A methionine on one of the target's helices lay in the midst of the binding site, with oily leucines to one side and charged residues farther out. The target was a bacterial protein annotated as containing the LigA subunit domain of the extradiol ring-cleavage dioxygenase LigAB, and the binder was a nanobody. Every structure and binding outcome here came from a model's predictions, and none from an assay.

Target sequence: MSQYQLSRLLRDIARDAETARRCHTELPAVLENYNLDEAEKDAVKNWSIPALYDMGINPLLLLTSSMAMGTDIRAYSAALKEKRSS

Starting nanobody: QVQLVESGGGLVQAGGSLRLSCAASGRTSSINVMGWFRQAPGKEREIVGAIKLSDGFTYYADSVRGRVTISRDYAQNTVYLQMNSLKPEDTAVYYCAATVPVNGGGEEYKVYRVYWGQGTQVTVSS

Predicted complex (target, then binder):
């Protein structure tokens, strides 16, 4: 599966604010550079933190890319609460 | 550009306490979130906690279970990590990070750049 590609995208987002900006303004064009399946594309389109977590994304990478994308730290915390508290 | 420098690491006995400092310099007035992370030998880096500078909201990882407190000093652009009841499992390099907005704030979305410090070693002996 394309977990390597998904991780590469999130690393690019975390390292490069222009990539993060383009994910907000022209996501389809950005995604053309990555070989992602439809579930991965949907998770990125919606920036679904629970879905990305379930796909096995490294927790540090998930947090740092989420911060780069403008996710509020309160919302990040809430999105992962059910995964961590159980 | 923002630079982050951690300090306060060292060797401490199990059950002891340490306070780490992260001093921010450069264009610090726009920092949104500052956070503490750690990386134990052979493990991946993990979050310890973070503070949102605009309102003081703090987030802590479950792994530190109420043993840490993040605070700040506006006058010196410094964030602290107070760690109590230290365990050998807390041995790691501790890193500070900060997020800085890169877009003007008139958009419906926000983008941040993440800056990292170089880390400070904490070693907890039994």
């Amino acid at each position: 599966m394309s977990q390597y590609q998904l991780s590469r995208l999130l690393r690019d987002i975390a390292r490069d604010a222009e990539t993060a900006r383009r994910c907000h303004t022209e996501l389809p064009a950005v995604l053309e550079n990555y070989n992602l399946d439809e579930a991965e594309k949907d998770a990125v389109k919606n920036w679904s933190i629970p879905a990305l977590y379930d796909m096995g994304i490294n927790p540090l990478l998930l947090l740092t890319s989420s911060m780069a994308m403008g996710t509020d730290i309160r919302a990040y915390s809430a999105a992962l609460k059910e995964k961590r508290s159980s | 550009q923002v630079q982050l420098v951690e300090s306060g690491g060292g060797l401490v006995q199990a059950g002891g306490s340490l306070r780490l400092s992260c001093a921010a310099s450069g264009r610090t007035s726009s920092i949104n979130v500052m956070g503490w992370f750690r990386q134990a030998p052979g493990k991946e880096r993990e979050i310890v906690g973070a503070i949102k500078l605009s309102d003081g909201f703090t987030y802590y990882a479950d792994s530190v279970r109420g043993r840490v407190t993040i605070s700040r000093d506006y006058a010196q652009n410094t964030v602290y990590l107070q760690m109590n009841s230290l365990k050998p499992e807390d041995t790691a390099v501790y890193y500070c990070a900060a997020t800085v907005p890169v877009n003007g704030g008139g958009e419906e979305y926000k983008v941040y750049r993440v800056y990292w410090g170089q880390g400070t070693q904490v070693t907890v002996s039994s």

Residues are numbered sequentially along each chain, without an antibody numbering scheme. That methionine, the target's Met67, met the nanobody's third binding loop, CDR3, which also reached the target's helix bearing Ala17 and Arg21. The second loop, CDR2, faced the target's Asp72 to Ser77, while the framework covered its Leu60, Leu63 and Thr64. Each trial altered the running best and was compared with it. All swaps were in the binder.

## Trial 1: positions 57 and 111

Swapping phenylalanine 57 to tyrosine and valine 111 to lysine made predicted affinity fall sharply. Phe57 in CDR2 had rested on the target's Ile73 and Arg74, and Val111 in CDR3 on its Ala17, Ala20 and Arg21. The variant could not be placed reliably. A lysine beside Arg21 might have been repelled, but the two swaps could not be judged separately.

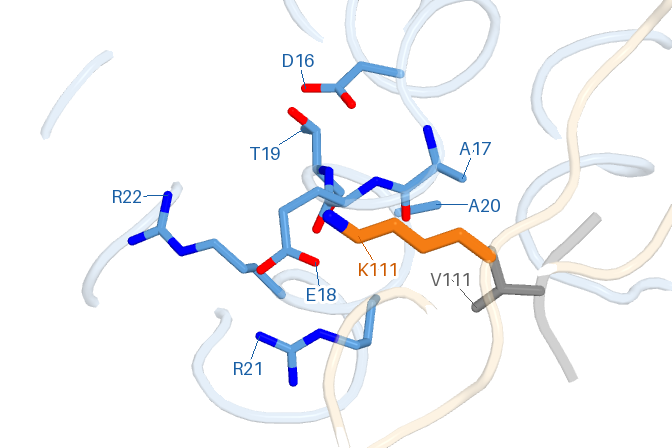
Valine 111 to lysine on the earlier pose, with the old side chain gray, the new one orange and the target's Ala17, Ala20, Arg21 and neighbors blue. Only one of the repeated predictions is pictured each time, with dashes for its possible hydrogen bonds; the text follows the consensus of the predictions, so the two can differ.

## Trial 2: positions 59 and 99

With tyrosine 59 changed to phenylalanine and threonine 99 to methionine, the design scored far below the running best. Position 59 in CDR2 still touched the target's Ser77, position 99 in CDR3 still touched its Met67, and the binder's Val33 now reached Met67 too. These contacts did not explain the drop.

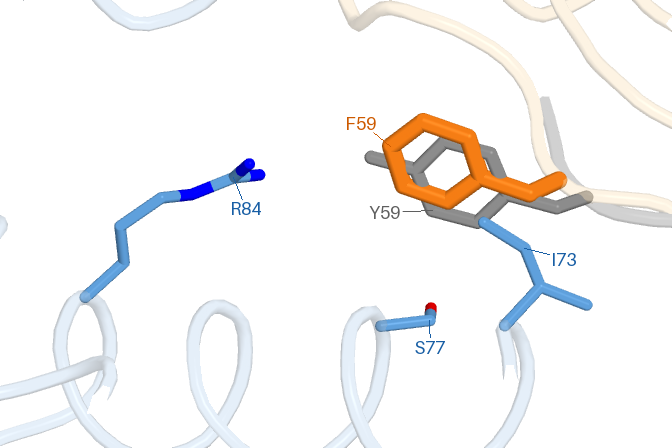
Tyrosine 59 to phenylalanine, with the target's Ile73, Ser77 and Arg84.

## Trial 3: position 114

Valine 114 to leucine, in CDR3, was predicted to be advantageous. Valine had only grazed the target's Thr64, whereas leucine lay against both Thr64 and Ala68. Its extra reach probably filled space over these small side chains. Elsewhere, the binder's Tyr59 gained contact with the target's Tyr76, and its Lys110 lost a backbone hydrogen bond to the target's Gly70. Leu114 was carried forward.

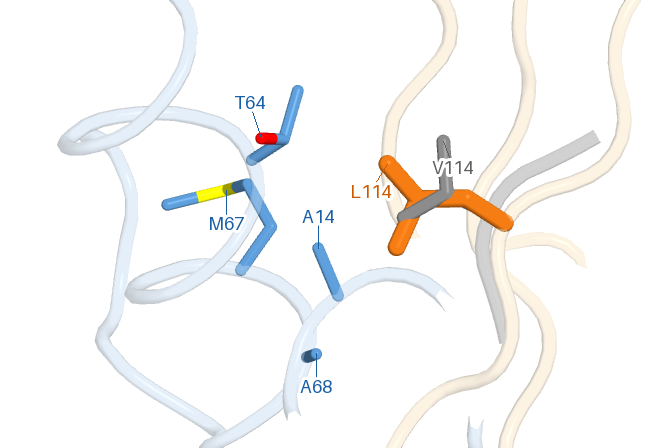
Valine 114 to leucine, with the target's Thr64, Met67 and Ala68.

## Trial 4: positions 104 and 112

Glycine 104 to arginine together with tyrosine 112 to leucine, both in CDR3, was predicted to be very damaging. Gly104 had made no lasting contact, but Tyr112 had covered the target's Met67 and Gly70 and formed a backbone hydrogen bond with its Ala68. No dependable pose emerged. Losing the ring seemed the likelier cause, though this pair alone could not show it.

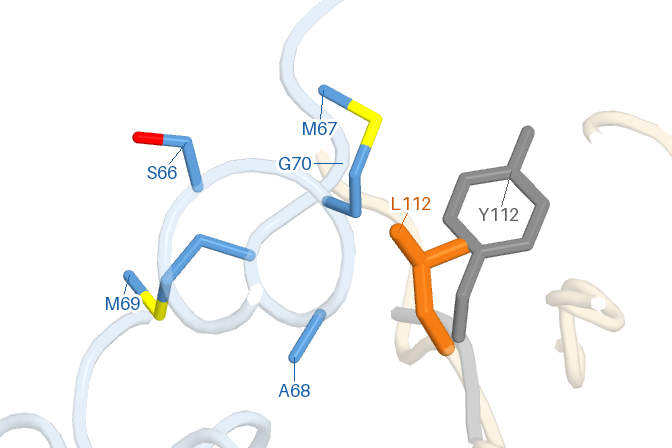
Tyrosine 112 to leucine on the earlier pose, with the target's Met67, Ala68 and Gly70.

## Trial 5: positions 57 and 59

After phenylalanine 57 went to tyrosine and tyrosine 59 to tryptophan, predicted affinity fell steeply. The original rings had shared the target's Ile73 and Ser77, with Phe57 also on Arg74 and Tyr59 on Tyr76. Enlarging both may have crowded this helix, but the variant's position was too uncertain to tell.

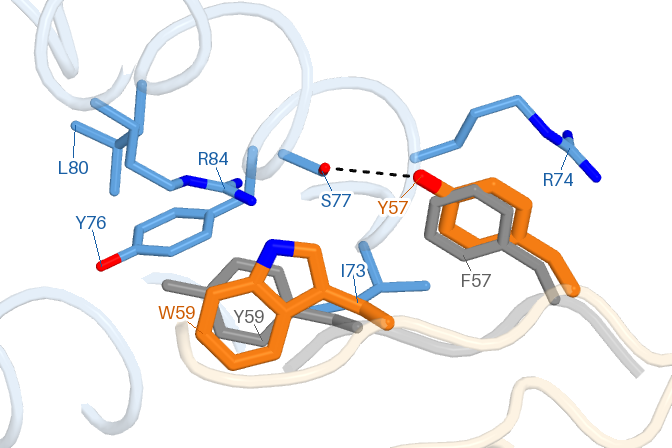
Tyrosine 59 to tryptophan and phenylalanine 57 to tyrosine, with the target's Ile73, Arg74, Tyr76 and Ser77.

## Trial 6: position 104

Glycine 104 to arginine, on its own, left predicted affinity about level. Where glycine had offered nothing steady, arginine formed a salt bridge with the target's Glu18 and leaned on its Arg21. That also brought two positive charges together, and the binder's Val102 left the target's Ala17, so gains and costs may have cancelled. The swap was not kept, but it pointed to Tyr112 as the costly loss in trial 4.

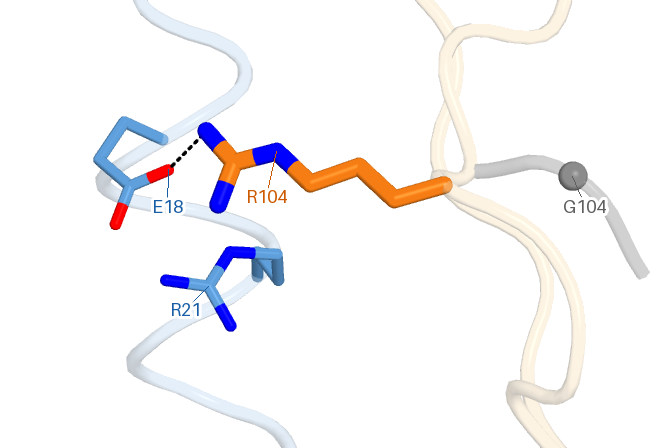
Glycine 104 to arginine, with the target's Glu18 and Arg21.

## Trial 7: positions 104 and 105

Pairing glycine 104 to arginine with glycine 105 to proline gave a design that scored above the running best. Arg104 made the same contacts as in trial 6, and Pro105, like the glycine it replaced, made no steady ones. The target's Arg21 gained a salt bridge from the binder's Glu107 and a hydrogen bond from the backbone of its Val102. Meanwhile, Val102 left the target's Ala17, and Val111 its Ala20.

Since arginine alone had been neutral, adding proline made the difference, perhaps by stiffening a glycine-rich loop in a useful shape. Both swaps were carried forward.

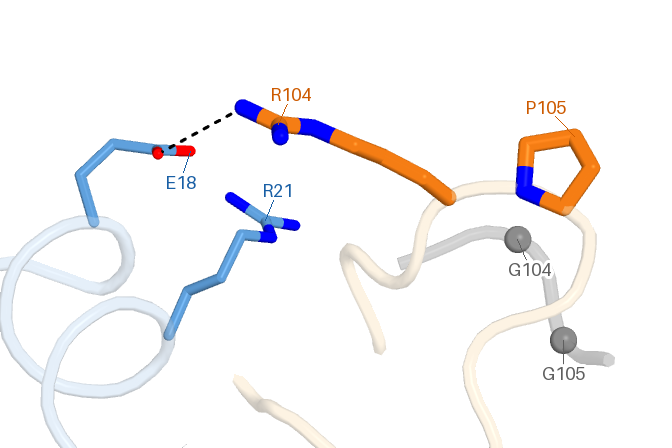
Glycine 104 to arginine and glycine 105 to proline, with the target's Glu18 and Arg21.

## Trial 8: position 112

Tyrosine 112 to leucine, now alone, lowered predicted affinity greatly. Leucine held none of tyrosine's contacts with the target's Met67, Ala68 and Gly70. The pose moved, and the binder's Ile47 came off the target's Pro59 and Leu60, as did its Phe57 off Ser77. Such distant losses suggested that the ring had helped seat the whole nanobody.

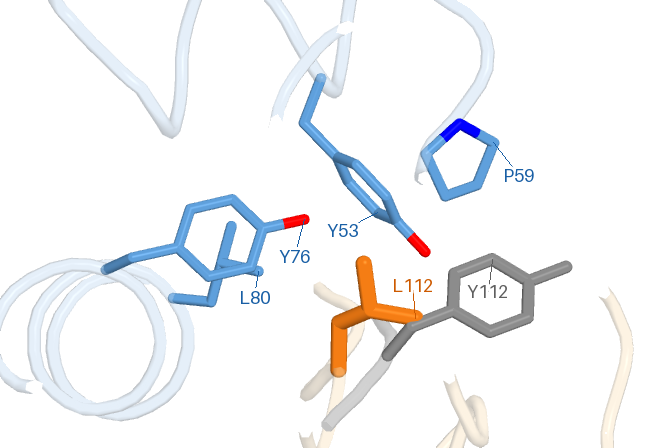
Tyrosine 112 to leucine, with the old binder laid onto the new pose and the target's Tyr53, Pro59, Tyr76 and Leu80 drawn.

## Trial 9: position 111

Changing valine 111 to tryptophan was predicted to be severely damaging. Valine had sat on the target's Ala17 and Arg21, while tryptophan touched Arg21 and His24. The binder's Val102 regained Ala17, but both bonds to Arg21 acquired in trial 7 disappeared, along with Tyr109's contact with the target's Thr25. The large ring probably disturbed the loop's fit along this helix.

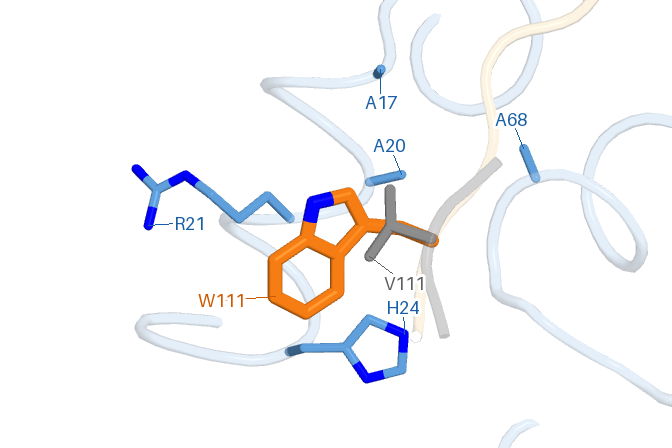
Valine 111 to tryptophan, with the target's Ala17, Arg21 and His24.

## Trial 10: position 55

Aspartate 55 to serine, in CDR2, scored far below the running best. Aspartate had formed a salt bridge with the target's Arg74, which a short, neutral serine cannot do. The variant had no trustworthy pose, so the importance of that charge pair remained an inference.

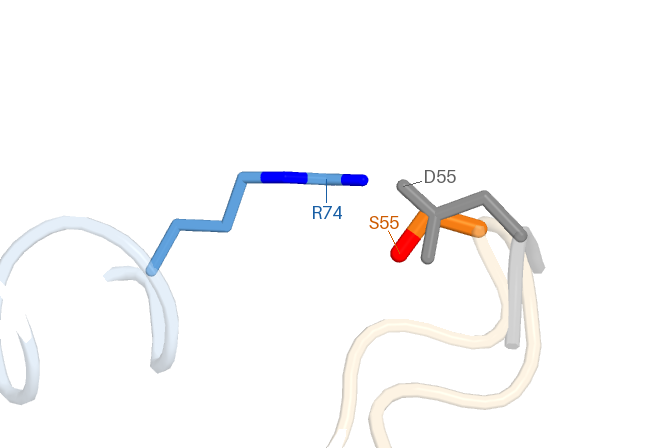
Aspartate 55 to serine on the earlier pose, with the target's Arg74.

## Trial 11: position 104

Predicted affinity fell with arginine 104 to aspartate. The salt bridge to the target's Glu18 was gone, and aspartate merely brushed its Arg21. An acid might have seemed a natural partner for Arg21, but this one was probably too short to pair well, and it shared Glu18's charge.

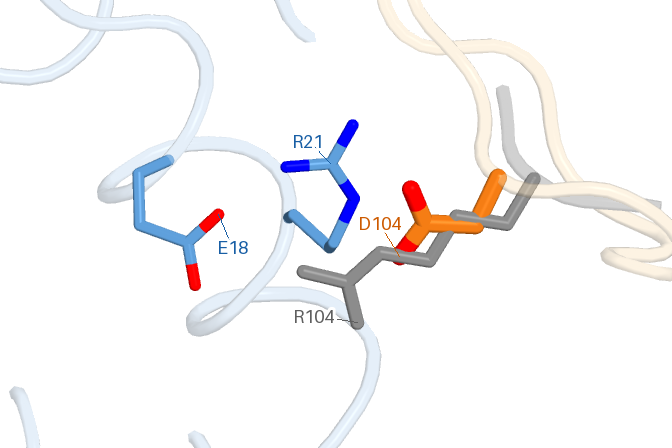
Arginine 104 to aspartate, with the target's Glu18 and Arg21.

## Trial 12: position 112

Tyrosine 112 to valine brought a large fall in predicted affinity. Valine touched the target's Ala68 and kept the backbone hydrogen bond to it, but no longer covered Met67 or Gly70. The binder's Lys110 picked up Gly70, while its Ile47 again lost the target's Pro59 and Leu60. As with leucine, an aliphatic side chain apparently could not replace the broad ring.

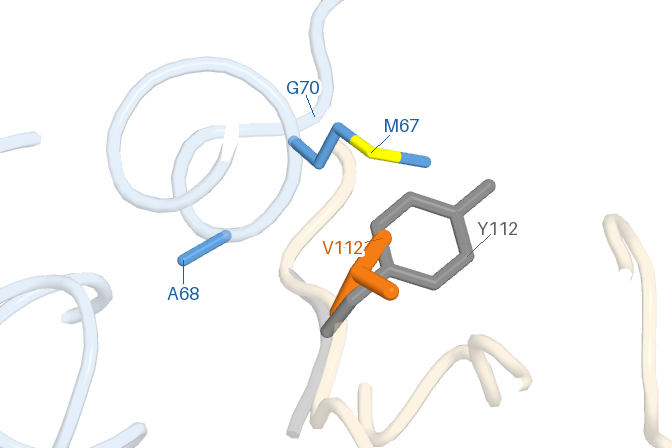
Tyrosine 112 to valine, with the target's Met67, Ala68 and Gly70.

## Trial 13: position 59

By itself, tyrosine 59 to tryptophan scored well beneath the running best, a large drop. Tryptophan still met the target's Ile73 and Ser77 but lost Tyr76, suggesting a poorer fit despite its greater area. This swap could have sufficed to explain trial 5.

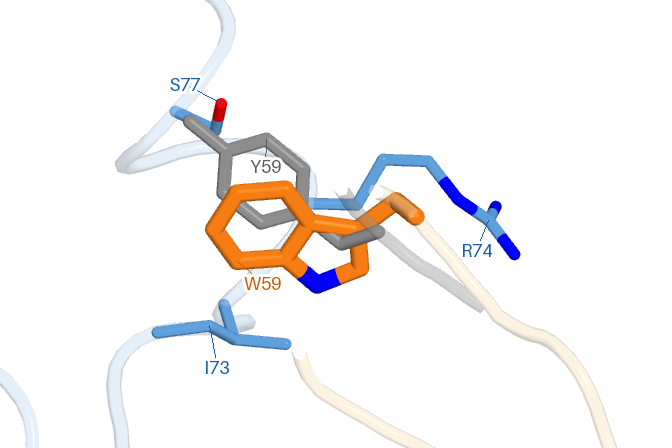
Tyrosine 59 to tryptophan, with the old binder laid onto the new pose and the target's Ile73, Arg74 and Ser77 drawn.

## Trial 14: position 53

With leucine 53 changed to isoleucine, predicted affinity rose. Neither residue touched the target consistently, so contacts offered no explanation. Isoleucine branches nearer the backbone and may have steadied CDR2. Ile53 joined the running best.

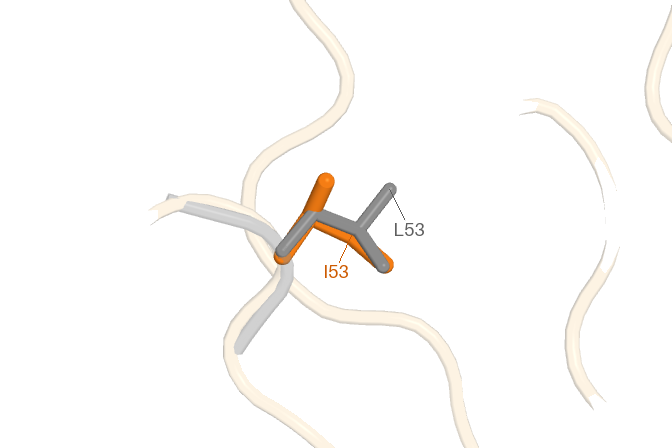
Leucine 53 to isoleucine, with no target residue near enough to draw.

## Trial 15: position 57

Phenylalanine 57 to isoleucine was predicted to be highly damaging. The ring had spanned the target's Ile73, Arg74 and Ser77, and isoleucine held none of them. The nanobody shifted, separating its Val33, Glu44 and Ile47 from the target's Ile73, Asn58 and Pro59, respectively. A flat aromatic face, able to lie along an arginine, seemed to matter beyond hydrophobicity alone.

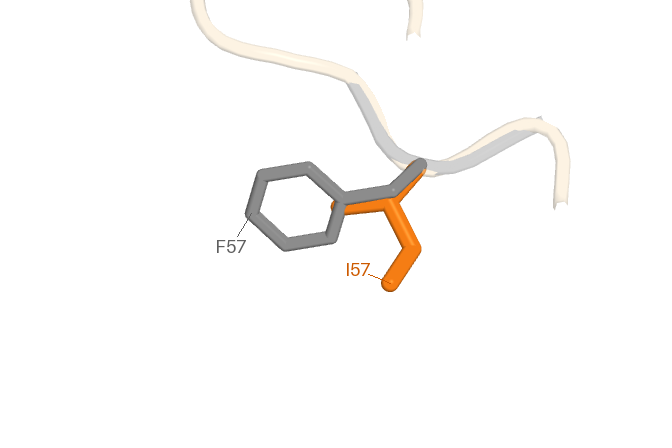
Phenylalanine 57 to isoleucine, with the old binder laid onto the new pose and no target residue near enough to draw.

## Trial 16: position 52

Lysine 52 to asparagine, in CDR2, was predicted to be tolerated, scoring about the same. Lysine had formed a salt bridge with the target's Asp72 and rested on its Ile73, but had also sat near the positive Arg74. Asparagine only skimmed Ile73, so losing the attraction may have been offset by losing the repulsion. Lys52 stayed.

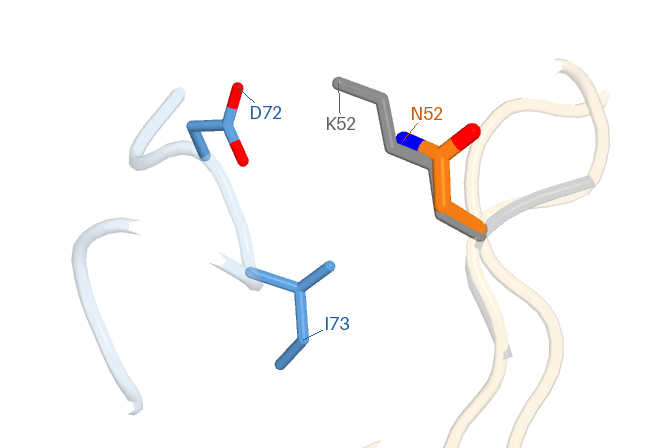
Lysine 52 to asparagine, with the target's Asp72 and Ile73.

## Trial 17: position 52

Lysine 52 to leucine scored below the running best. Leucine kept the contact with the target's Ile73 and lost the salt bridge to its Asp72. Asparagine had given up that bridge at no clear cost, so the likelier trouble was a nonpolar side chain between the charges of Asp72 and Arg74.

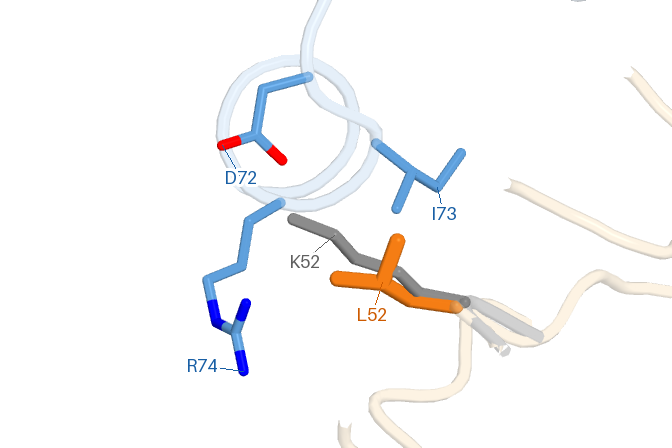
Lysine 52 to leucine, with the target's Asp72, Ile73 and Arg74.

## Trial 18: position 59

Replacing tyrosine 59 with proline lowered predicted affinity. Proline lost the target's Tyr76 and scarcely reached its Ile73 and Ser77. The binder's Ile47 left the target's Pro59 and Leu60, though its Thr99 regained Met67 and its Lys52 moved away from Arg74. Since both larger and smaller residues had fared worse, tyrosine's particular shape probably suited this spot.

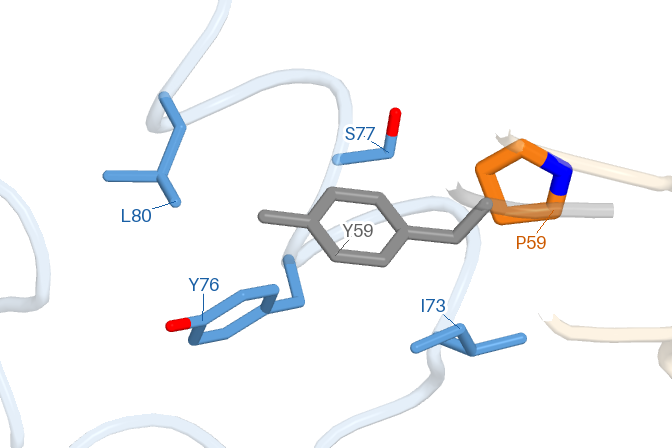
Tyrosine 59 to proline, with the target's Ile73, Tyr76 and Ser77.

## What the target wants

The best design overall combined leucine 53 to isoleucine, glycine 104 to arginine, glycine 105 to proline and valine 114 to leucine. It scored far above the start, and its interface was modelled with confidence.

Final nanobody: QVQLVESGGGLVQAGGSLRLSCAASGRTSSINVMGWFRQAPGKEREIVGAIKISDGFTYYADSVRGRVTISRDYAQNTVYLQMNSLKPEDTAVYYCAATVPVNRPGEEYKVYRLYWGQGTQVTVSS

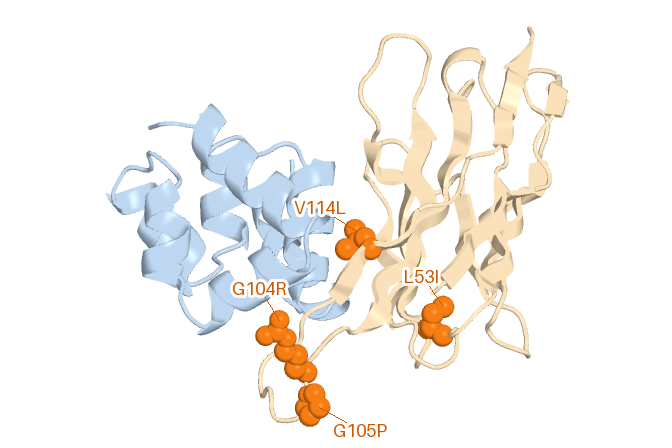
The whole final complex, with the target pale blue, the binder pale orange and the side chains that differ from the start as orange spheres.

The predictions favored three aromatic residues on the binder: Tyr112 over the target's Met67 and Gly70, and Phe57 and Tyr59 along its helix from Ile73 to Ser77. They also favored a compact Val111 against the target's Ala17 and Arg21, and the longer Leu114 over its Thr64 and Ala68. The framework's Phe37, Arg45, Ile47 and Trp116 covered the target's patch from Pro59 to Thr64, but were never varied.

Among the polar positions, the predictions preferred an acid at binder position 55, facing the target's Arg74, and lysine or asparagine at 52. Arg104, facing the target's Glu18, came out ahead once Pro105 accompanied it. That proline and Ile53 helped without steady target contact, probably through loop shape.

The predicted results argued against aliphatic replacements for the three rings, tryptophan at 59 or 111, serine at 55, leucine at 52 and aspartate at 104.